# Mutations in a nanobody designed against a Fis family transcriptional regulator

Target, a Fis family transcriptional regulator from the Terrabacteria group: MTRRRYPVLTRDPITGGELIVTRLEGPESGVVIEGEFTLGWIARLTPDQLDFVGVLVRNRGNVQKVAVELGVAYNTARARLDDIVTSLGGAPDAEPPAPPPAPGPSRIDVLQRLRDGEIDFQTAMRLIEEGRR

Starting nanobody, numbered sequentially along the chain: QVQLQESGGGLVQPGGSLRLSCAASGDMSNLLAVGWYRQAPGHQRELVAVKAISGRIKYTESVKGRFTISRDNARKMVYLQMNSLKPEDTAVYYCNAILLISRGYFGDAKHYWGQGTQVTVSS

Structure prediction before any mutation:
């Protein structure tokens, strides 16, 4: 009979305090590792915060995309990130960064407009330089 | 999904005894612990006794030697035997069950509570 497997608890459910791992098993090899092991930084975060970290990494650190995926306001996603940073021993930003500005015209679009005669060369170069910031 | 219903509270004289019962219903397969908490007016809810699924039991210091938690797994019952009751034991007593749940990549604990039963100890 296969044992049921659950995702690991990261905090003591009675006290909210630290859990110590005393036994690990490798089911393929049969290895048993006994001792007193901590969960490290994982134990500093709540389960909701740990899930948020996964979402953040999946979105390559883009908090605006995290907010869209979670269906929350940007400032809500930012506040959750700041709480996580604090829990890991960092200093959260004093002010949320502004959302990125809308991109300027792509280089391809600008060159096509130049080729089509919609803009002159000086205008095209200005738009390309503005988009390179 | 777990539901808990307490019974057995009441009015008792100092030095008396009461036995609280808690009937559990629903899926208990992921149970981590059962317990009893209490809350007096104007105070925070505090642990009284907890029994982990491993069998390990912890009591708050003020009730050690006077209170006994027990569990009947077959009947889905949790009990608190309260002896040598004191006026400071007066509170609403809540049954608690703690179950393991999944929260994304990691586990979490979900606490289920009963509605509470009043215990009053007065002369």
């Amino acid at each position: 009979m296969t044992r049921r497997r659950y995702p690991v608890l990261t905090r003591d459910p009675i006290t909210g305090g630290e859990l110590i791992v005393t036994r690990l098993e490798g089911p393929e090899s049969g290895v048993v590792i006994e001792g007193e092991f901590t969960l490290g930084w994982i134990a500093r975060l709540t389960p909701d915060q740990l899930d948020f970290v996964g979402v953040l990494v999946r979105n390559r650190g883009n908090v605006q995309k995290v907010a869209v995926e979670l269906g929350v306001a940007y400032n809500t996603a930012r506040a959750r990130l700041d709480d996580i940073v604090t829990s890991l021993g960092g200093a959260p930003d004093a002010e949320p960064p502004a959302p990125p500005p809308a991109p300027g015209p792509s280089r391809i679009d600008v060159l096509q407009r130049l080729r089509d005669g919609e803009i002159d060369f000086q205008t095209a170069m200005r738009l390309i330089e503005e988009g390179r910031r | 999904q777990v539901q808990l219903q307490e019974s057995g509270g009441g009015l008792v004289q100092p030095g008396g005894s009461l036995r609280l019962s808690c009937a559990a219903s629903g899926d208990m397969s992921n149970l981590l612990a059962v317990g009893w908490y209490r809350q007096a007016p104007g105070h925070q809810r505090e642990l009284v006794a907890v029994k982990a699924i491993s069998g390990r039991i912890k009591y708050t210091e003020s009730v050690k030697g006077r209170f006994t938690i027990s569990r009947d797994n077959a009947r889905k019952m949790v009990y608190l035997q309260m002896n040598s009751l004191k006026p400071e034991d007066t509170a609403v007593y809540y049954c608690n069950a703690i179950l393991l749940i999944s929260r994304g990549y990691f586990g979490d604990a979900k606490h289920y509570w009963g509605q509470g039963t009043q215990v009053t100890v007065s002369s």

All structures and binding outcomes described here were predicted by computation, and none was measured experimentally.

Trial 1. The starting design was mutated in CDR3, F to L at position 106 and G to F at 107. F106 had rested against target V8, T10, I42 and L50, while G107 made a backbone hydrogen bond with V8. The calculation strongly disfavored the pair and gave no reliable complex. Lost hydrophobic contact or crowding beside V8 could have been responsible.

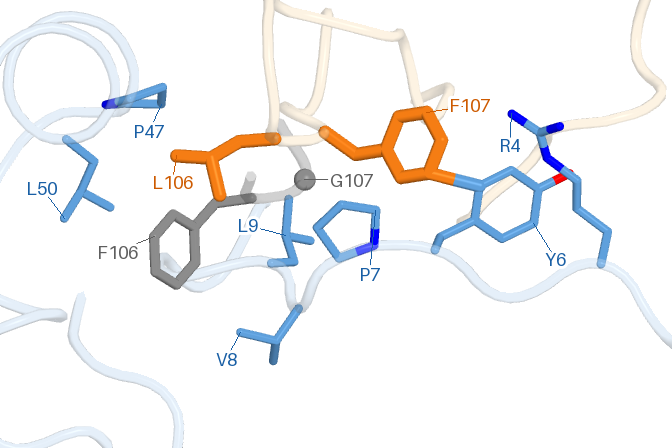
Positions 106 (F to L) and 107 (G to F) near target V8 and L50, with old side chains gray, new ones orange and target residues blue. In every panel, a dashed line is a polar contact in that particular model; the text counts only contacts that most of the models share.

Trial 2. N to D at position 30, in CDR1, accompanied G to Y at 107. N30 had hydrogen-bonded to target Y6, and G107 to V8. This variant was heavily disfavored, and its placement was uncertain. A ring at 107 may have crowded the target loop, although the new charge could also have contributed.

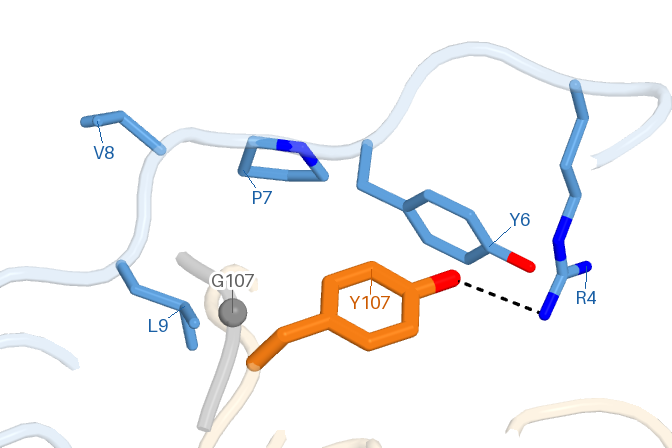
G to Y at position 107, with target Y6, P7, V8 and L9.

Trial 3. A to M at position 109 lengthened a CDR3 side chain that touched target P13. The mutation alone was strongly disfavored. No dependable binding mode emerged, suggesting too little room for methionine.

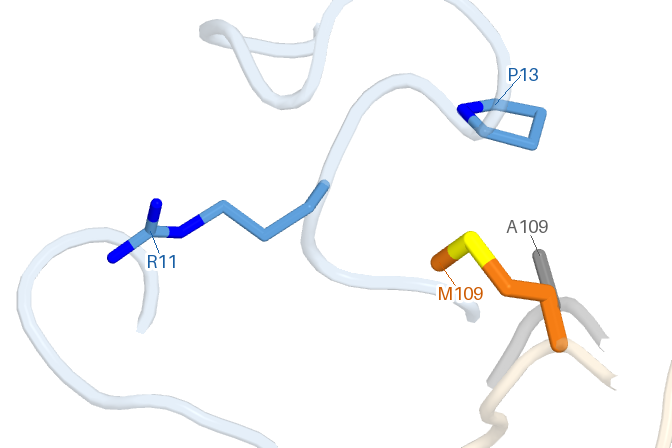
A to M at position 109, with target R11 and P13.

Trial 4. S to V at position 102 altered a CDR3 residue lying against target P7. The calculation was essentially indifferent, and the starting design remained the current lead. Valine kept the contact, so the serine hydroxyl appeared dispensable.

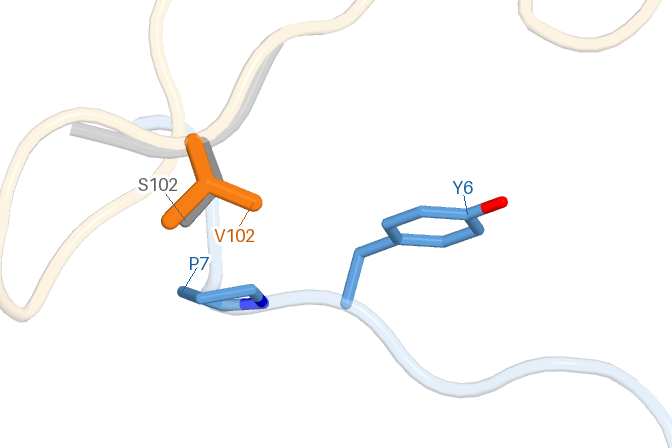
S to V at position 102, with target Y6 and P7.

Trial 5. F to Y at position 106 was combined with D to G at 108. F106 had occupied the largely hydrophobic site around target I42 and L50, and D108 had touched P47. The calculation disfavored this by a wide margin and could not place the nanobody reliably. A hydroxyl may have suited that site poorly, or glycine may have loosened CDR3.

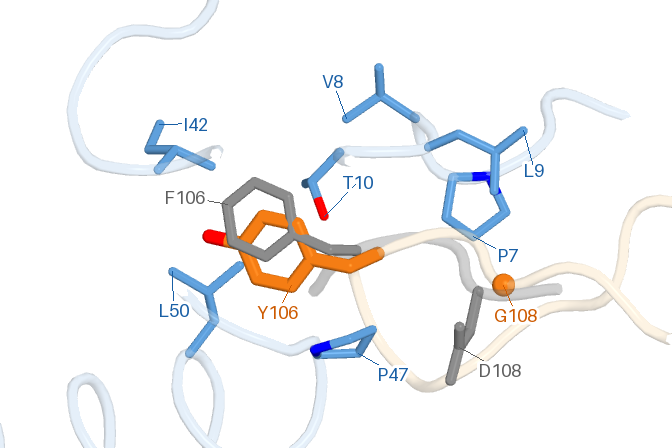
Positions 106 (F to Y) and 108 (D to G), with target V8, I42, P47 and L50.

Trial 6. L to Y at position 100 replaced a CDR3 residue in contact with target Y6 and L9. It was favored by the calculation and became the current lead. Tyrosine kept those contacts and hydrogen-bonded to the target's P7 backbone, while binder N30 lost hold of Y6. A ring with a polar tip probably suited a loop offering both nonpolar surface and exposed backbone.

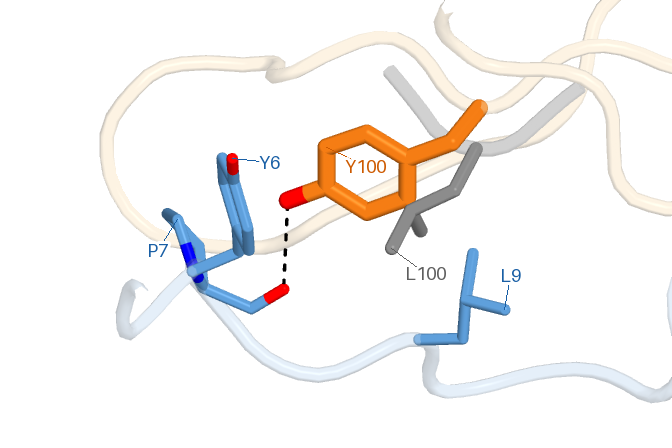
L to Y at position 100, with target Y6, P7 and L9.

Trial 7. G to E at position 107 came with H to K at 111. The original CDR3 residues had hydrogen-bonded to the target backbone at V8 and P13, respectively. The variant was sharply disfavored against the current lead and lacked a credible docked structure. Either mutation might have disturbed the hold on this loop.

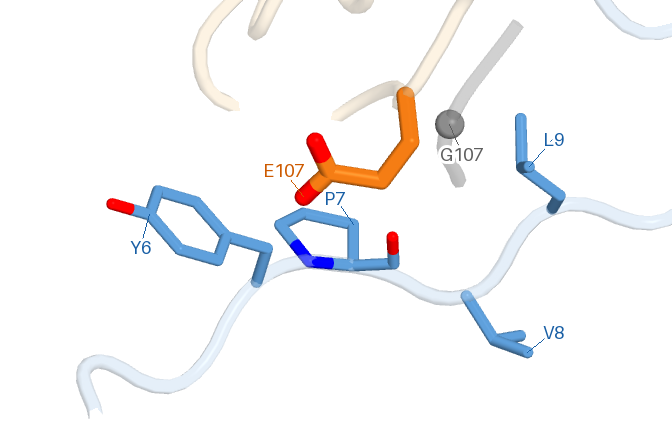
G to E at position 107 near target P7 and V8, with the variant superimposed on the earlier design's pose.

Trial 8. The mutations were R to K at position 103 and D to N at 108. Both old residues had touched target P47, and R103 had formed a salt bridge with D48. The pair was neither favored nor disfavored, and was not retained. K103 preserved the salt bridge and N108 the P47 contact, suggesting that either basic residue served at 103 and that 108 needed no charge.

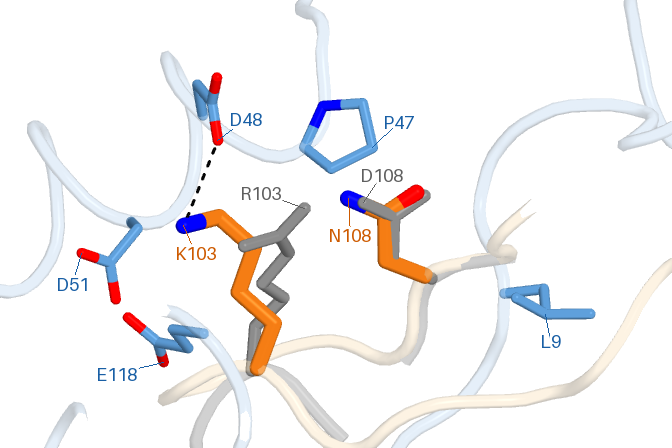
Positions 103 (R to K) and 108 (D to N) near target P47 and D48, with the old binder superimposed on the new pose.

Trial 9. R to F at position 103 was paired with Y to P at 105. R103 had engaged target P47 and D48, while Y105 lay along D51 and G54 and hydrogen-bonded to R58. The calculation strongly disfavored the result, leaving the binding mode unresolved. Phenylalanine could not form the salt bridge, and proline may have distorted CDR3.

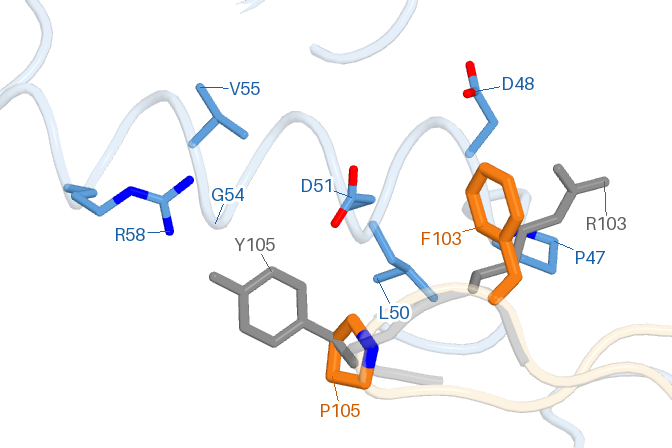
Positions 103 (R to F) and 105 (Y to P), with target D48, D51, G54 and R58.

Trial 10. G to K at position 104 was made with Y to F at 105. G104 had only grazed target P7, whereas Y105 contacted D51, G54 and R58. The calculation favored the combination, which became the current lead. Both new side chains met target D51 and V55, and the K104 backbone hydrogen-bonded to D51. F105 gave up the R58 bond, but binder R103 gained contacts at P47, D48 and D51. Fuller coverage of this helix probably explained the joint gain.

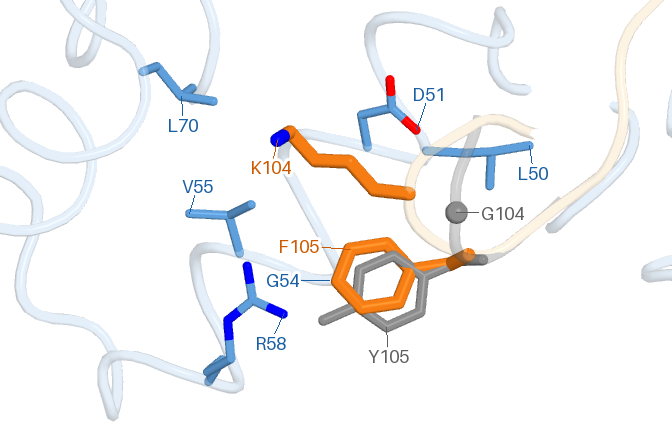
Positions 104 (G to K) and 105 (Y to F), with target D51, G54, V55 and R58.

Trial 11. Y to L at position 100 and K to G at 104 restored starting residues. Y100 had held target Y6, P7 and L9, and K104 had held D51 and V55. The reversal was heavily disfavored. The hydrogen bonds from both positions disappeared, as did binder R103's salt bridge to D51, so the nanobody probably lost support on both loop and helix.

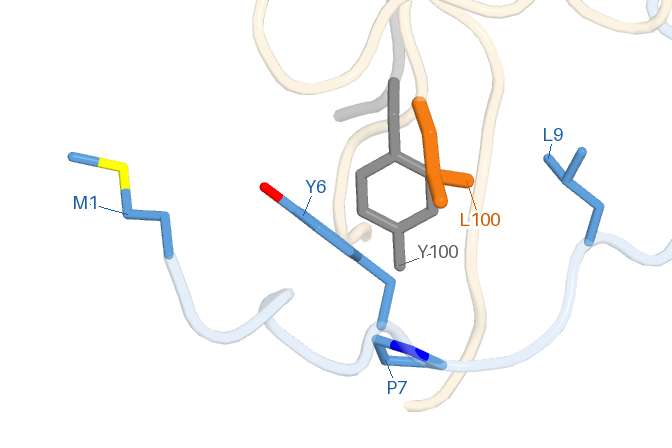
Y to L at position 100, with target Y6, P7 and L9.

Trial 12. K to R at position 104 was tested with G to R at 107. The old residues had made backbone hydrogen bonds to target D51 and V8, respectively. The calculation disfavored this variant by a large margin. Both bonds survived, but R104 approached the like charge of target R58. R107 lay against Y6, P7 and L9, and binder Y100 lost Y6 and its bond to P7. Repulsion and displacement of Y100 were both plausible causes.

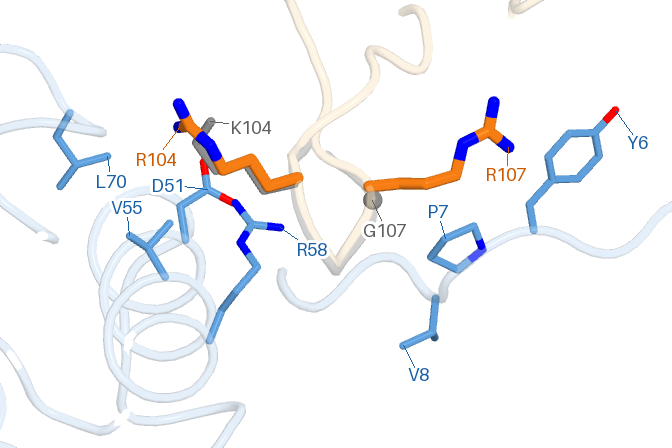
Positions 104 (K to R) and 107 (G to R), with target Y6, P7, D51 and R58.

Trial 13. D to G at position 108, by itself, removed a side chain touching target P47. The calculation showed no clear preference, and the current lead stood. G108 only brushed target L9, and binder R103 lost some contact with P47 and D48. This tolerance pointed toward Y106 as the likelier problem in trial 5, although the background differed.

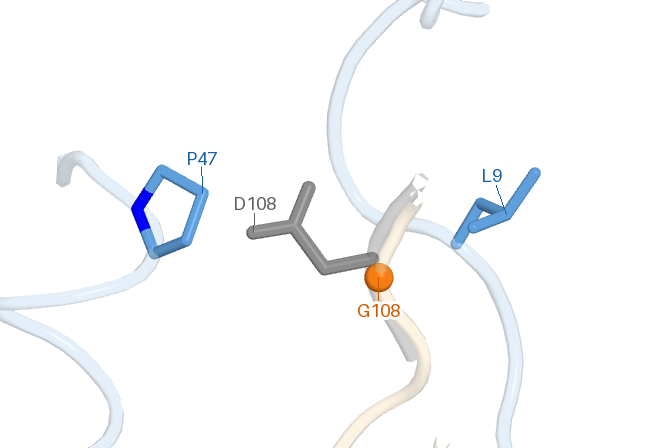
D to G at position 108, with target L9 and P47.

Trial 14. R to I at position 103 replaced a residue that formed salt bridges with target D48 and D51 and hydrogen-bonded to the P47 backbone. It was strongly disfavored by the calculation. Isoleucine still touched P47 and D51 but made none of those polar interactions. Given the earlier tolerance of lysine, positive charge appeared to be the main requirement.

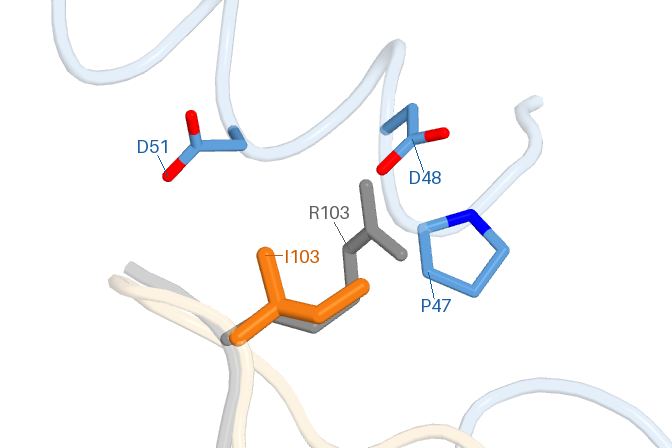
R to I at position 103, with target P47, D48 and D51.

Trial 15. D to L at position 108 changed the residue beside target P47 again. The calculation sharply disfavored it. L108 kept that contact, while binder R103 lost contacts with P47 and D48. Glycine had caused some of the same losses without penalty, so the contacts did not fully explain the result.

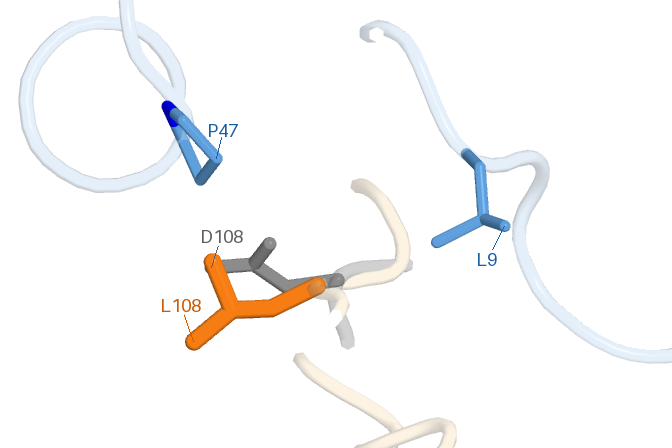
D to L at position 108, with target L9 and P47.

Trial 16. Y to L at position 100 was combined with F to Y at 105. Y100 had engaged target Y6, P7 and L9, and F105 had covered D51, G54 and V55. The variant was disfavored, though less severely than in trial 11. L100 lost the P7 bond, Y105 regained the R58 bond but left V55, and binder K104 lost its helix contacts. The milder penalty suggested that reverting 105 cost less than reverting 104.

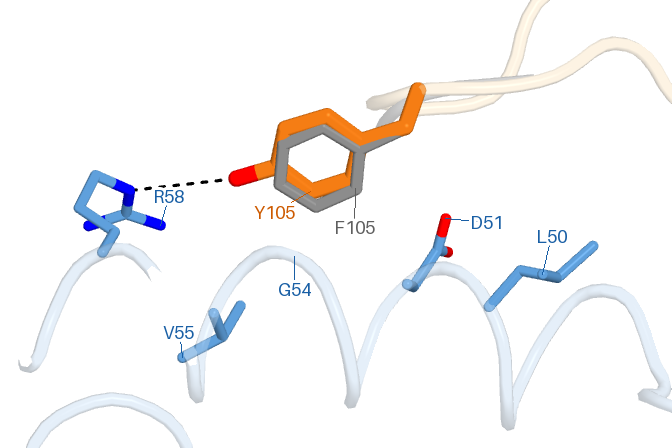
F to Y at position 105, with target D51, G54, V55 and R58.

Trial 17. Y to N at position 100 accompanied G to N at 107. Y100 had touched target Y6 and L9 and hydrogen-bonded to P7, while G107 bonded to V8. Strongly disfavored by the calculation, the variant had no trustworthy docked model. Loss of the ring or an added side chain at 107 could have unsettled the fit.

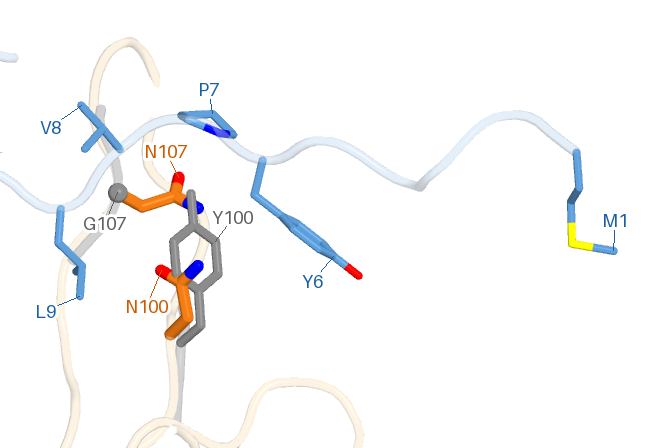
Positions 100 (Y to N) and 107 (G to N), with target Y6, P7, V8 and L9.

Trial 18. V to A at position 50, in CDR2, was joined with D to G at 108. V50 had touched target I14, and D108 had touched P47. The calculation favored this pair, making it the current lead. A50 kept the I14 contact, while binder L32, A33 and K58 gained contacts with target P13, I14 and T15, respectively. Because G108 alone had been neutral, the gain probably came from alanine letting the target loop settle closer.

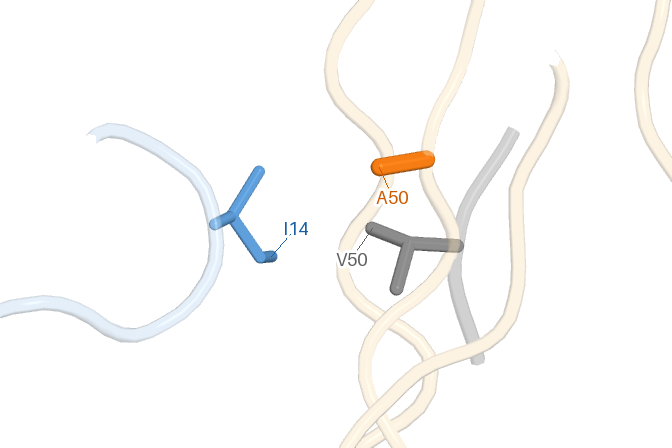
V to A at position 50, with target I14.

The trial 18 design was the best overall and was strongly favored over the start, with a confidently predicted interface. It carried A50, Y100, K104, F105 and G108.

Final nanobody: QVQLQESGGGLVQPGGSLRLSCAASGDMSNLLAVGWYRQAPGHQRELVAAKAISGRIKYTESVKGRFTISRDNARKMVYLQMNSLKPEDTAVYYCNAILYISRKFFGGAKHYWGQGTQVTVSS

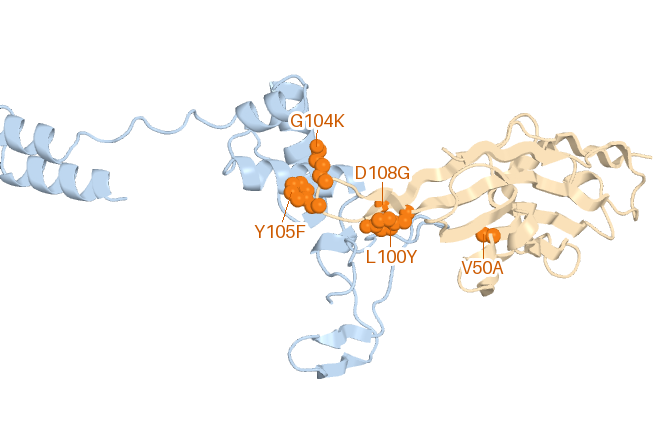
The final complex, with the target pale blue, the binder pale orange and side chains that differ from the start as orange spheres.

The predictions favored a binder whose CDR3 engaged both the target's Y6–T15 loop and its P47–R58 helix. On the loop side, they favored tyrosine at binder position 100, backbone pairing of G107 with V8, a hydrogen bond from H111 to P13, and small residues at 109 and 50 beside P13 and I14. On the helix side, they favored a positive charge at 103 facing D48 and D51, lysine at 104 together with phenylalanine at 105 over D51 and V55, and F106 against I42 and L50. Valine was tolerated at 102, as were asparagine and glycine at 108.

The calculation argued against isoleucine at 103, leucine at 108 and methionine at 109. Every variant that replaced F106 or G107 was also strongly disfavored, as was the one placing arginine at 104 near target R58, although each carried a second mutation that could have shared the blame.